# Editing a minibinder against diamine acetyltransferase 1

The surface of diamine acetyltransferase 1 covered by this binder consisted of an exposed strand edge, a helix beside it and the loop leading into that helix, with a second helix off to one side. It offered a mix of hydrophobic side chains, charged groups and open backbone. The binder was a 68-residue minibinder with four strands.

Target sequence: MAKFVIRPATAADCSDILRLIKELAKYEYMEEQVMLTEKDLLEDGFGEHPFYHCLVAEVPKEHLTPEGHSIVGFAMYYFTYDPWIGKLLYLEDFFVMSDYRGFGIGSEILKKLSQVCLGV

Starting binder sequence: RPLRLDPDIGETQTATFESEDPSQDYRMIARLQGTDRRGRNQFRLTITDPDGREVYILINLAPGKEIV

Computed backbone of the complex, before any changes:
Amino acid sequence: MAKFVIRPATAADCSDILRLIKELAKYEYMEEQVMLTEKDLLEDGFGEHPFYHCLVAEVPKEHLTPEGHSIVGFAMYYFTYDPWIGKLLYLEDFFVMSDYRGFGIGSEILKKLSQVCLGV
Amino acid sequence: RPLRLDPDIGETQTATFESEDPSQDYRMIARLQGTDRRGRNQFRLTITDPDGREVYILINLAPGKEIV
Repeated sequence: MAKFVIRPATAADCSDILRLIKELAKYEYMEEQVMLTEKDLLEDGFGEHPFYHCLVAEVPKEHLTPEGHSIVGFAMYYFTYDPWIGKLLYLEDFFVMSDYRGFGIGSEILKKLSQVCLGV
Repeated sequence: RPLRLDPDIGETQTATFESEDPSQDYRMIARLQGTDRRGRNQFRLTITDPDGREVYILINLAPGKEIV
């Protein structure tokens, strides 16, 4: 199993997050519809009033992508309100690069998000 | 073991996120809810933590993509 860490994103991760957003959009044949910029991510997620939250999946140096990246997955989420249920975590984008699937990254992200919901 | 959410398997699916200590397992019930605005399969997840507390997560997965 590949070693990996699921952690909250920091402002330094915005370029990697945008890269992965575009990779997911490309997979869905909608890459040209991505209007978001790295500046938008920084301001919207790491300013005084964040509009989104993000977890990233980070791999150690021995498992870098061929392009040299260590961030291989992300989960972008926000809280919404359902009038019949109450607080609901909406996981808007959830993506793991194909070469990094099957190692439990997805389930660890969901565990981490569950912990976030309960701590909130 | 990898988690798989696949509408072809059924509208309701369950999984356990196992740990070395079973008392720290998380359990998940996923129910297919429909599709989102981008045509992705939308699931409502109920995840139960080791203390029995439930959380609710709405997740969208592209066709052919499953939680891994």

All structures and outcomes here came from computational predictions of the interface, and none was measured. Each step edited the baseline, meaning the best design so far, and its edits were carried forward only if the variant ranked higher. Edited positions always belong to the binder.

Step 1. The predicted verdict on V to N at position 68 was essentially unchanged binding. At the binder's C terminus, valine had rested against target R101 and shared a backbone hydrogen bond with target G104. Asparagine moved that bond to target G102 and lay against G104, apparently an even trade.

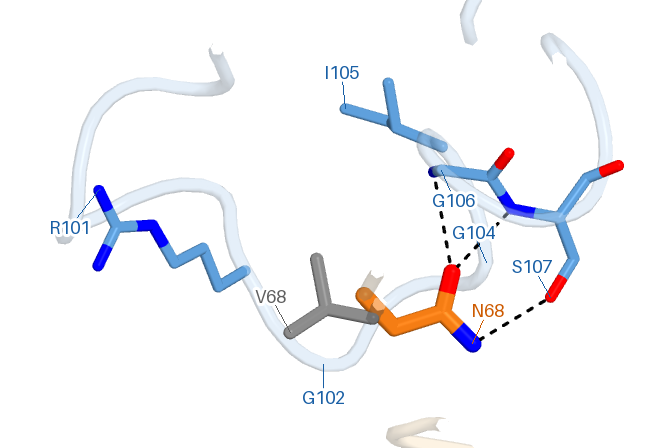
V to N at position 68, with the old side chain in gray, the new one in orange and target residues, including R101, G102 and G104, in blue. Here and below, any dashes link polar atoms that lie close in one sampled model; the discussion ignores those that don't recur across predictions.

Step 2. The computed outcome of Y to Q at position 56 was a complex about as stable as before. Tyrosine, on the fourth strand, had touched target I85 and made a backbone hydrogen bond with target L89. Glutamine only grazed target L88, L89 and C117. Binder I57 gained a contact with target L113, which may have offset the losses.

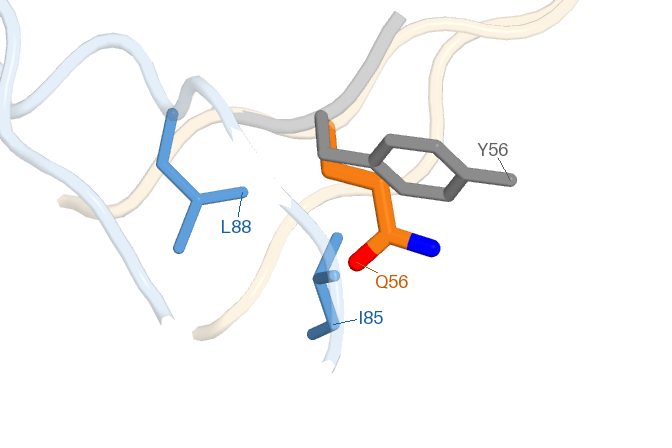
Y to Q at position 56, beside target I85 and L88.

Step 3. The binder with V to Q at position 68 was expected to bind about as avidly as the baseline. Glutamine exchanged valine's contact with target R101 for hydrogen bonds to the backbone of target G104, I105 and G106, where the loop became a helix. Neutral hydrogen bonds there seemed insufficient for a gain.

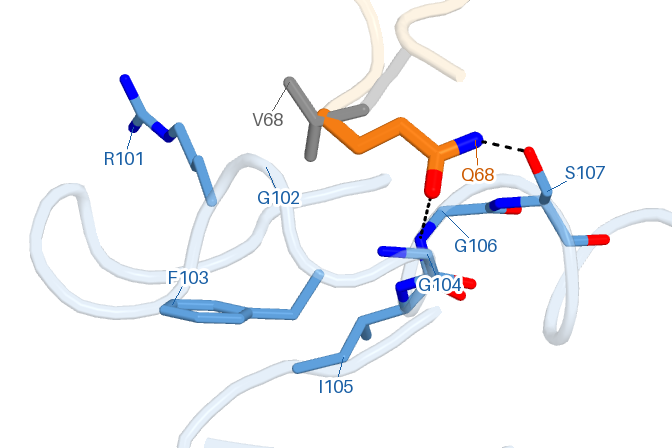
V to Q at position 68, with the target stretch from R101 to S107.

Step 4. For R to F at position 37, the modelled verdict was little change in binding. Neither side chain made a lasting contact with the target from this loop, which probably explained why an aromatic ring could stand in for a positive charge.

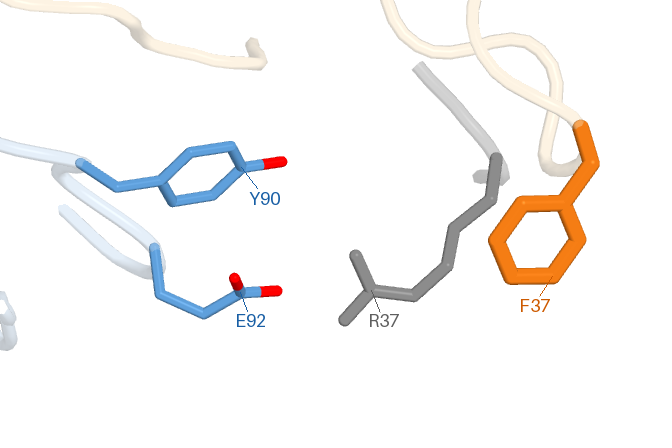
R to F at position 37, shown with target Y90 and E92.

Step 5. Together, L to V at position 58 and K to Q at position 65 were predicted to stabilize the complex greatly, and both entered the baseline. On the fourth strand, valine kept the backbone bonds to target L89 and L91 and the contact with target Y90. In the following loop, lysine had leaned on target Y27 while sitting near the positive target R101. Glutamine instead hydrogen bonded to the backbone of target F94 and, through its own backbone, to Y27. Relief of charge repulsion and valine's preference for strands were both plausible causes, but neither edit was tested alone.

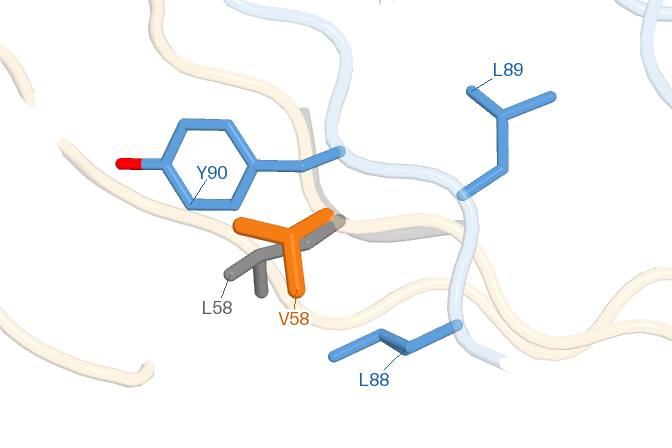
L to V at position 58, beside target L88, L89 and Y90.

Step 6. With R to L at position 44, the binder was expected to hold the target about as well as the baseline did. Arginine, on the third strand, had only brushed target D82 and I85. Leucine settled against I85, a reasonable hydrophobic match that brought no clear benefit.

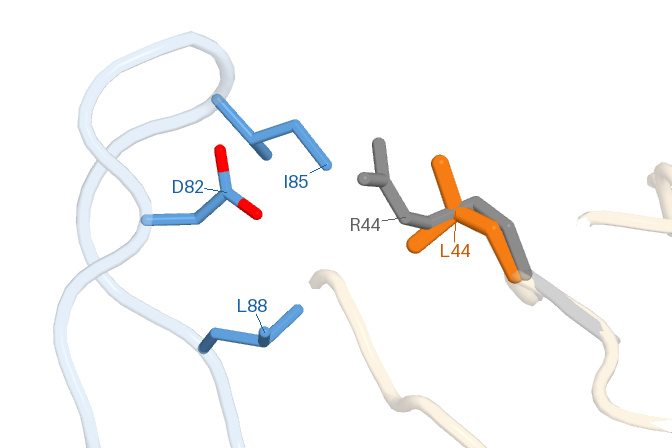
R to L at position 44, with target D82, I85 and L88.

Step 7. The computed verdict on N to R at position 60 was reduced binding. Arginine kept this fourth-strand position's hydrogen bond to target Y90 and added a salt bridge to target E92. However, binder R38 lost its bridges to target E28 and D93, suggesting that another positive charge disturbed an acidic patch that already had partners.

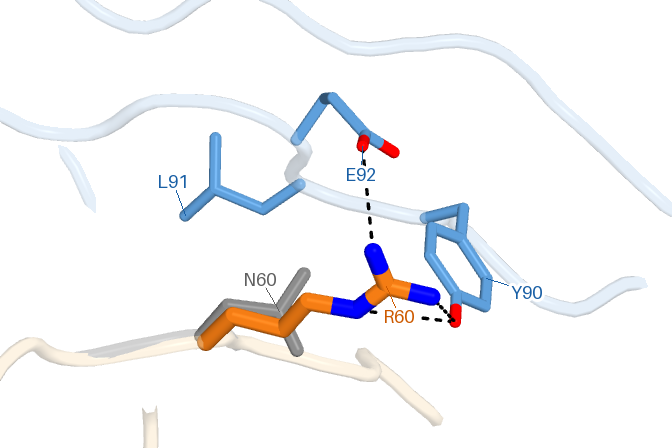
N to R at position 60, near target Y90, L91 and E92.

Step 8. The predicted outcome of Q to W at position 42 with I to H at position 67 was a far less stable complex. Glutamine, on the third strand, had hydrogen bonded to target Y90, while isoleucine in the tail had nestled against target F94, G106 and L110. Neither replacement kept a steady contact, and binder R38 and R40 lost salt bridges to target D93 and E92, respectively. Polar histidine probably suited the hydrophobic patch poorly, though either edit could have contributed.

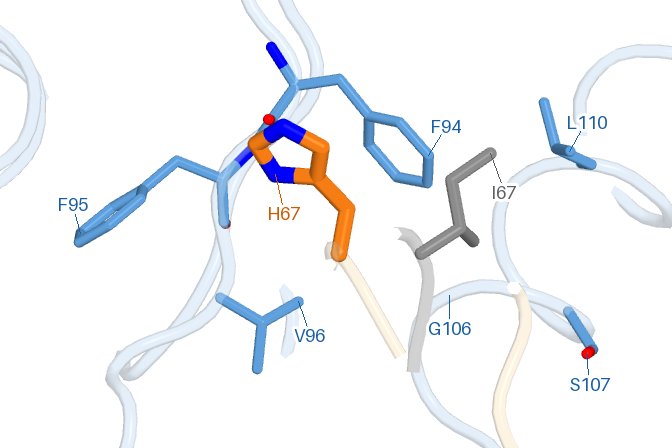
I to H at position 67, among target residues including F94, G106 and L110.

Step 9. The binder with F to L at position 17 was expected to bind more avidly, and it became the baseline. From the first strand, leucine touched target S107, L110 and K111, just as phenylalanine had, while binder S19 gained a hydrogen bond to K111. The smaller hydrophobic side chain may have let the neighbouring loop settle against the helix.

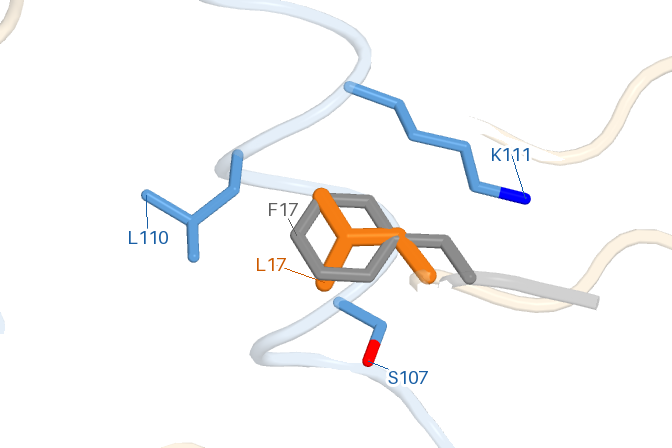
F to L at position 17, against target S107, L110 and K111.

Step 10. For N to F at position 60 with V to Y at position 68, the predicted verdict was roughly unchanged binding. Phenylalanine replaced a hydrogen bond to target Y90 with packing, and tyrosine spread over target F94, F95, V96 and R101. Meanwhile, binder Q42 lost its bond to Y90 and binder R40 its salt bridge to target E28, so gains and losses may have cancelled.

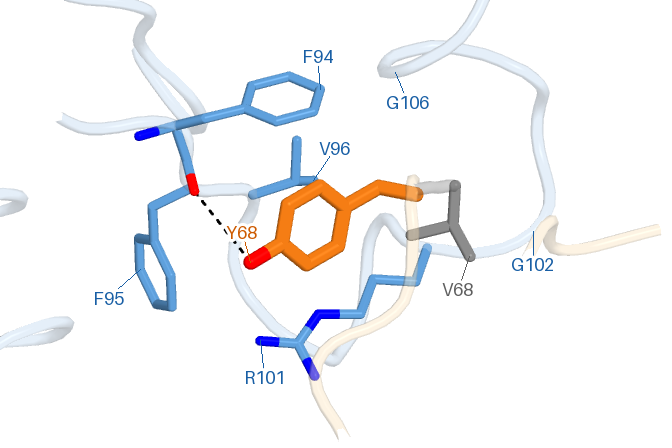
V to Y at position 68, with target residues including F94, F95, V96 and R101.

Step 11. V to D at position 68 stabilized the modelled complex and was carried forward. Valine had touched target R101 and bonded through its backbone to target I105 and G106. Aspartate hydrogen bonded to the backbone of target G102, G104, I105 and S107, and to the S107 side chain. The first turn of a helix exposes backbone NH groups and carries a partial positive charge. That probably explained why a carboxylate helped where neutral asparagine and glutamine had not.

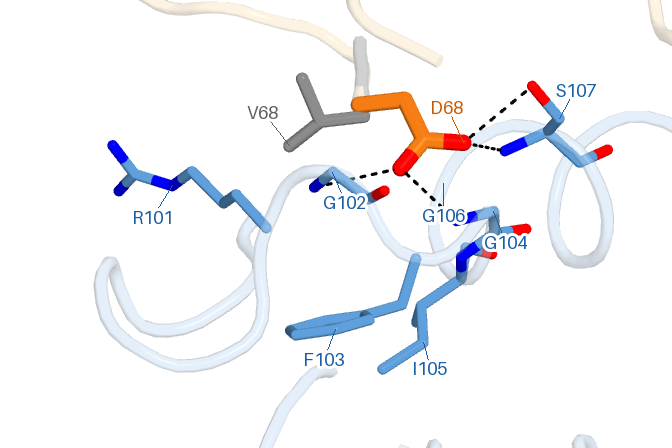
V to D at position 68, with target R101 through S107.

Step 12. With D to F at position 68, the binder was predicted to bind less avidly than the baseline. The ring lay against target G106, S107 and L110, but aspartate's hydrogen bond network gave way to a backbone link with target G102. Binder I67 also lost contact with G106 and L110, so phenylalanine appeared to compete with its own neighbour.

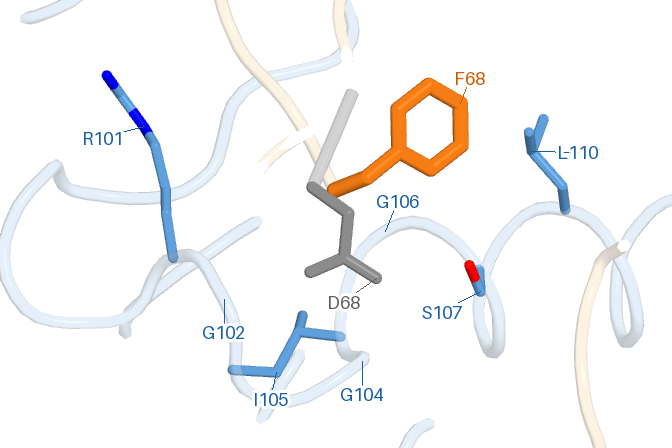
D to F at position 68, near target residues including G102, G106, S107 and L110.

Step 13. The modelled verdict on Y to Q at position 26 was weaker binding. From the second strand, tyrosine had lain along target K111 and S114 and hydrogen bonded to target Q115. Glutamine offered only a hydrogen bond to S114, and binder D68 lost its bonds to target G104 and I105. The ring's reach and broad surface probably mattered on this helix face.

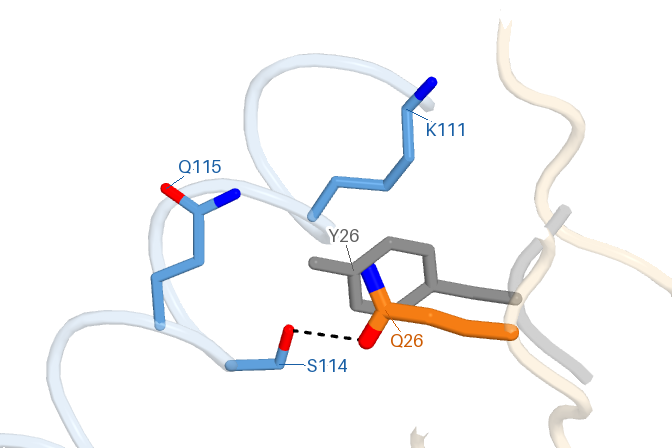
Y to Q at position 26, beside target K111, S114 and Q115.

Step 14. The computed outcome of V to Q at position 55 was a strongly destabilized complex. Both side chains reached from the fourth strand to target S114, C117 and L118, so those contacts alone did not explain the drop. A likely cause was the cost of burying a polar amide where compact, hydrophobic valine had fitted. Binder D49 also lost contact with L118, and binder D68 its bond to the side chain of target S107.

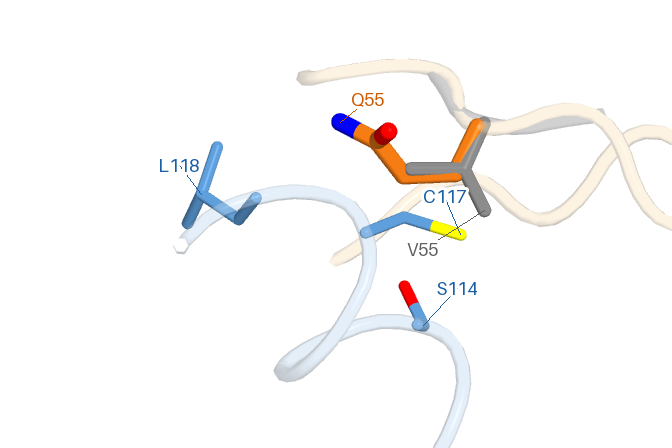
V to Q at position 55, against target S114, C117 and L118.

Step 15. The binder with E to Y at position 18 was expected to bind about as tightly as the baseline. This loop residue hydrogen bonded to target K111 through its backbone before and after the edit, so its side chain probably mattered little.

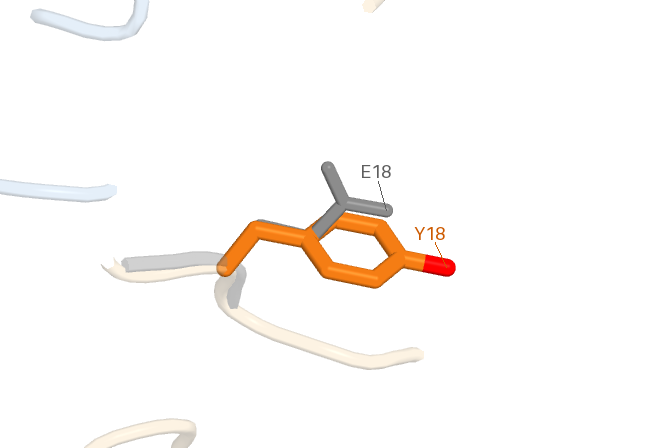
E to Y at position 18, with no target residue near enough to be drawn.

Step 16. The predicted verdict on R to Y at position 38 was reduced binding. From its loop, arginine had formed salt bridges with target E28 and D93 and touched target M30. Tyrosine kept only the M30 contact. Binder R40 picked up a bridge to E28, but that apparently could not replace the missing positive charge at this acidic patch.

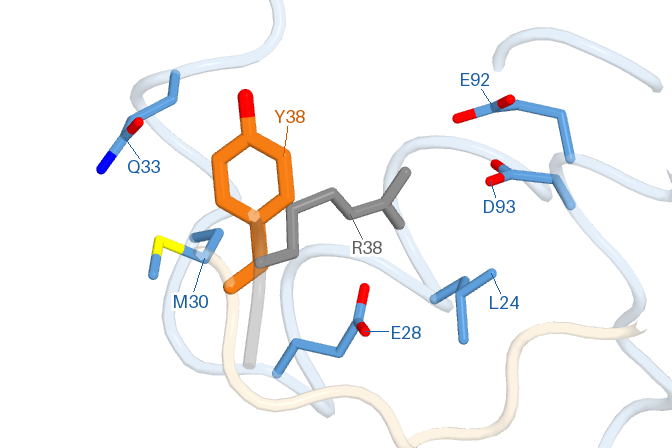
R to Y at position 38, among target residues including E28, M30, E92 and D93.

Step 17. Combining P to F at position 63 with Q to I at position 65 greatly destabilized the modelled complex. Both original loop residues had hydrogen bonded to target Y27 through their backbones, and glutamine had also reached the backbone of target F94. Phenylalanine merely skimmed Y27, as did isoleucine with target L24 and Y27. Losing proline's rigidity, glutamine's amide or both may have loosened the loop.

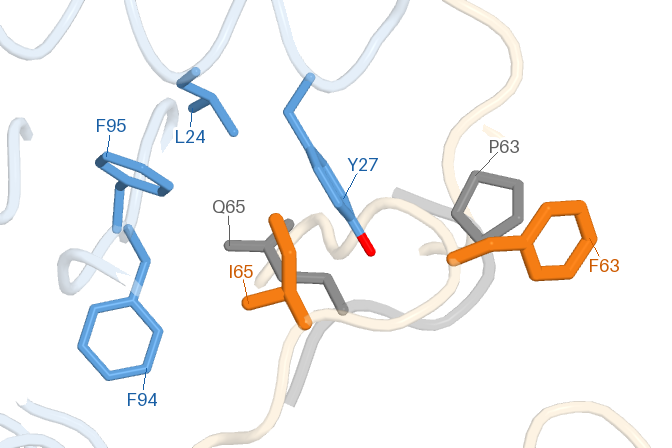
P to F at position 63 and Q to I at position 65, with target L24, Y27, F94 and F95.

Step 18. With R to A at position 1, the binder was predicted to bind about as avidly as the baseline. The N-terminal arginine had made only glancing contact with target G102, and alanine made none that lasted, so there seemed little to lose.

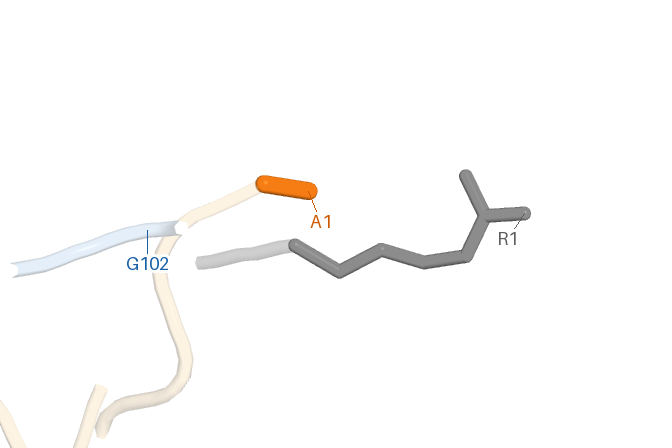
R to A at position 1, shown with target G102.

Step 19. For V to I at position 58 with D to L at position 68, the computed verdict was reduced binding. Isoleucine preserved the strand pairing and the contact with target Y90, though not that with target L88. Leucine lost most of aspartate's hydrogen bonds, and binder I67 came away from target G106 and L110. This resembled step 12, but the two edits' effects could not be separated.

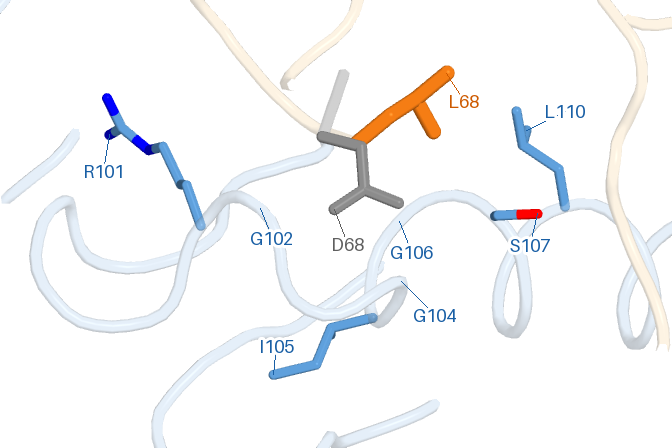
D to L at position 68, near target residues including G102, G106, S107 and L110.

The best design overall was the baseline set in step 11, whose predicted binding ranked far above the start's and whose interface was modelled with confidence. It carried F to L at position 17, L to V at position 58, K to Q at position 65 and V to D at position 68.

Final binder sequence: RPLRLDPDIGETQTATLESEDPSQDYRMIARLQGTDRRGRNQFRLTITDPDGREVYIVINLAPGQEID

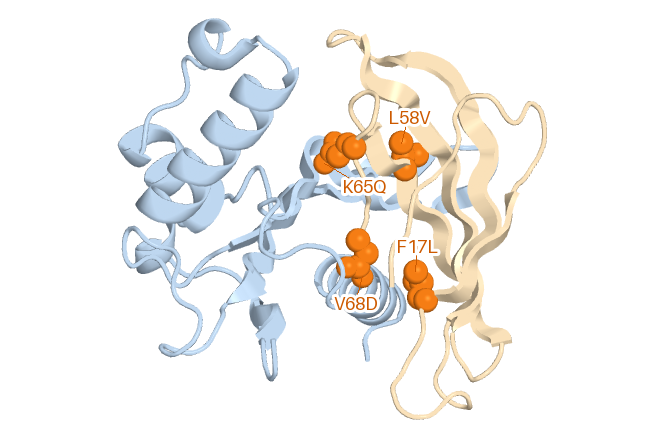
The whole final complex, with the target in pale blue, the binder in pale orange and the side chains that differ from the start as orange spheres.

Against this target, the predictions favored a binder whose fourth strand paired with target L89 and L91 and was flanked by well-fitted hydrophobic side chains. On the binder, that meant a compact valine at position 55, leucine over phenylalanine at 17 and a tyrosine at 26 along the target helix. Valine at 58 and isoleucine at 67 belonged to the same arrangement, although those positions were edited only alongside others.

Around that core, the predictions favored matching the target's charges and open backbone: aspartate at binder position 68 to cap the helix, and arginine at 38, supported by binder R40, for the acidic patch of target E28, E92 and D93. Paired edits also pointed to proline at binder position 63 and a neutral, polar glutamine at 65. Binder positions 1, 18, 37, 44 and 56 tolerated the replacements tried. The predictions disfavored a polar amide at 55, losing the ring at 26 or the charge at 38, an extra arginine at 60, and a bulky hydrophobic side chain in place of the aspartate at 68.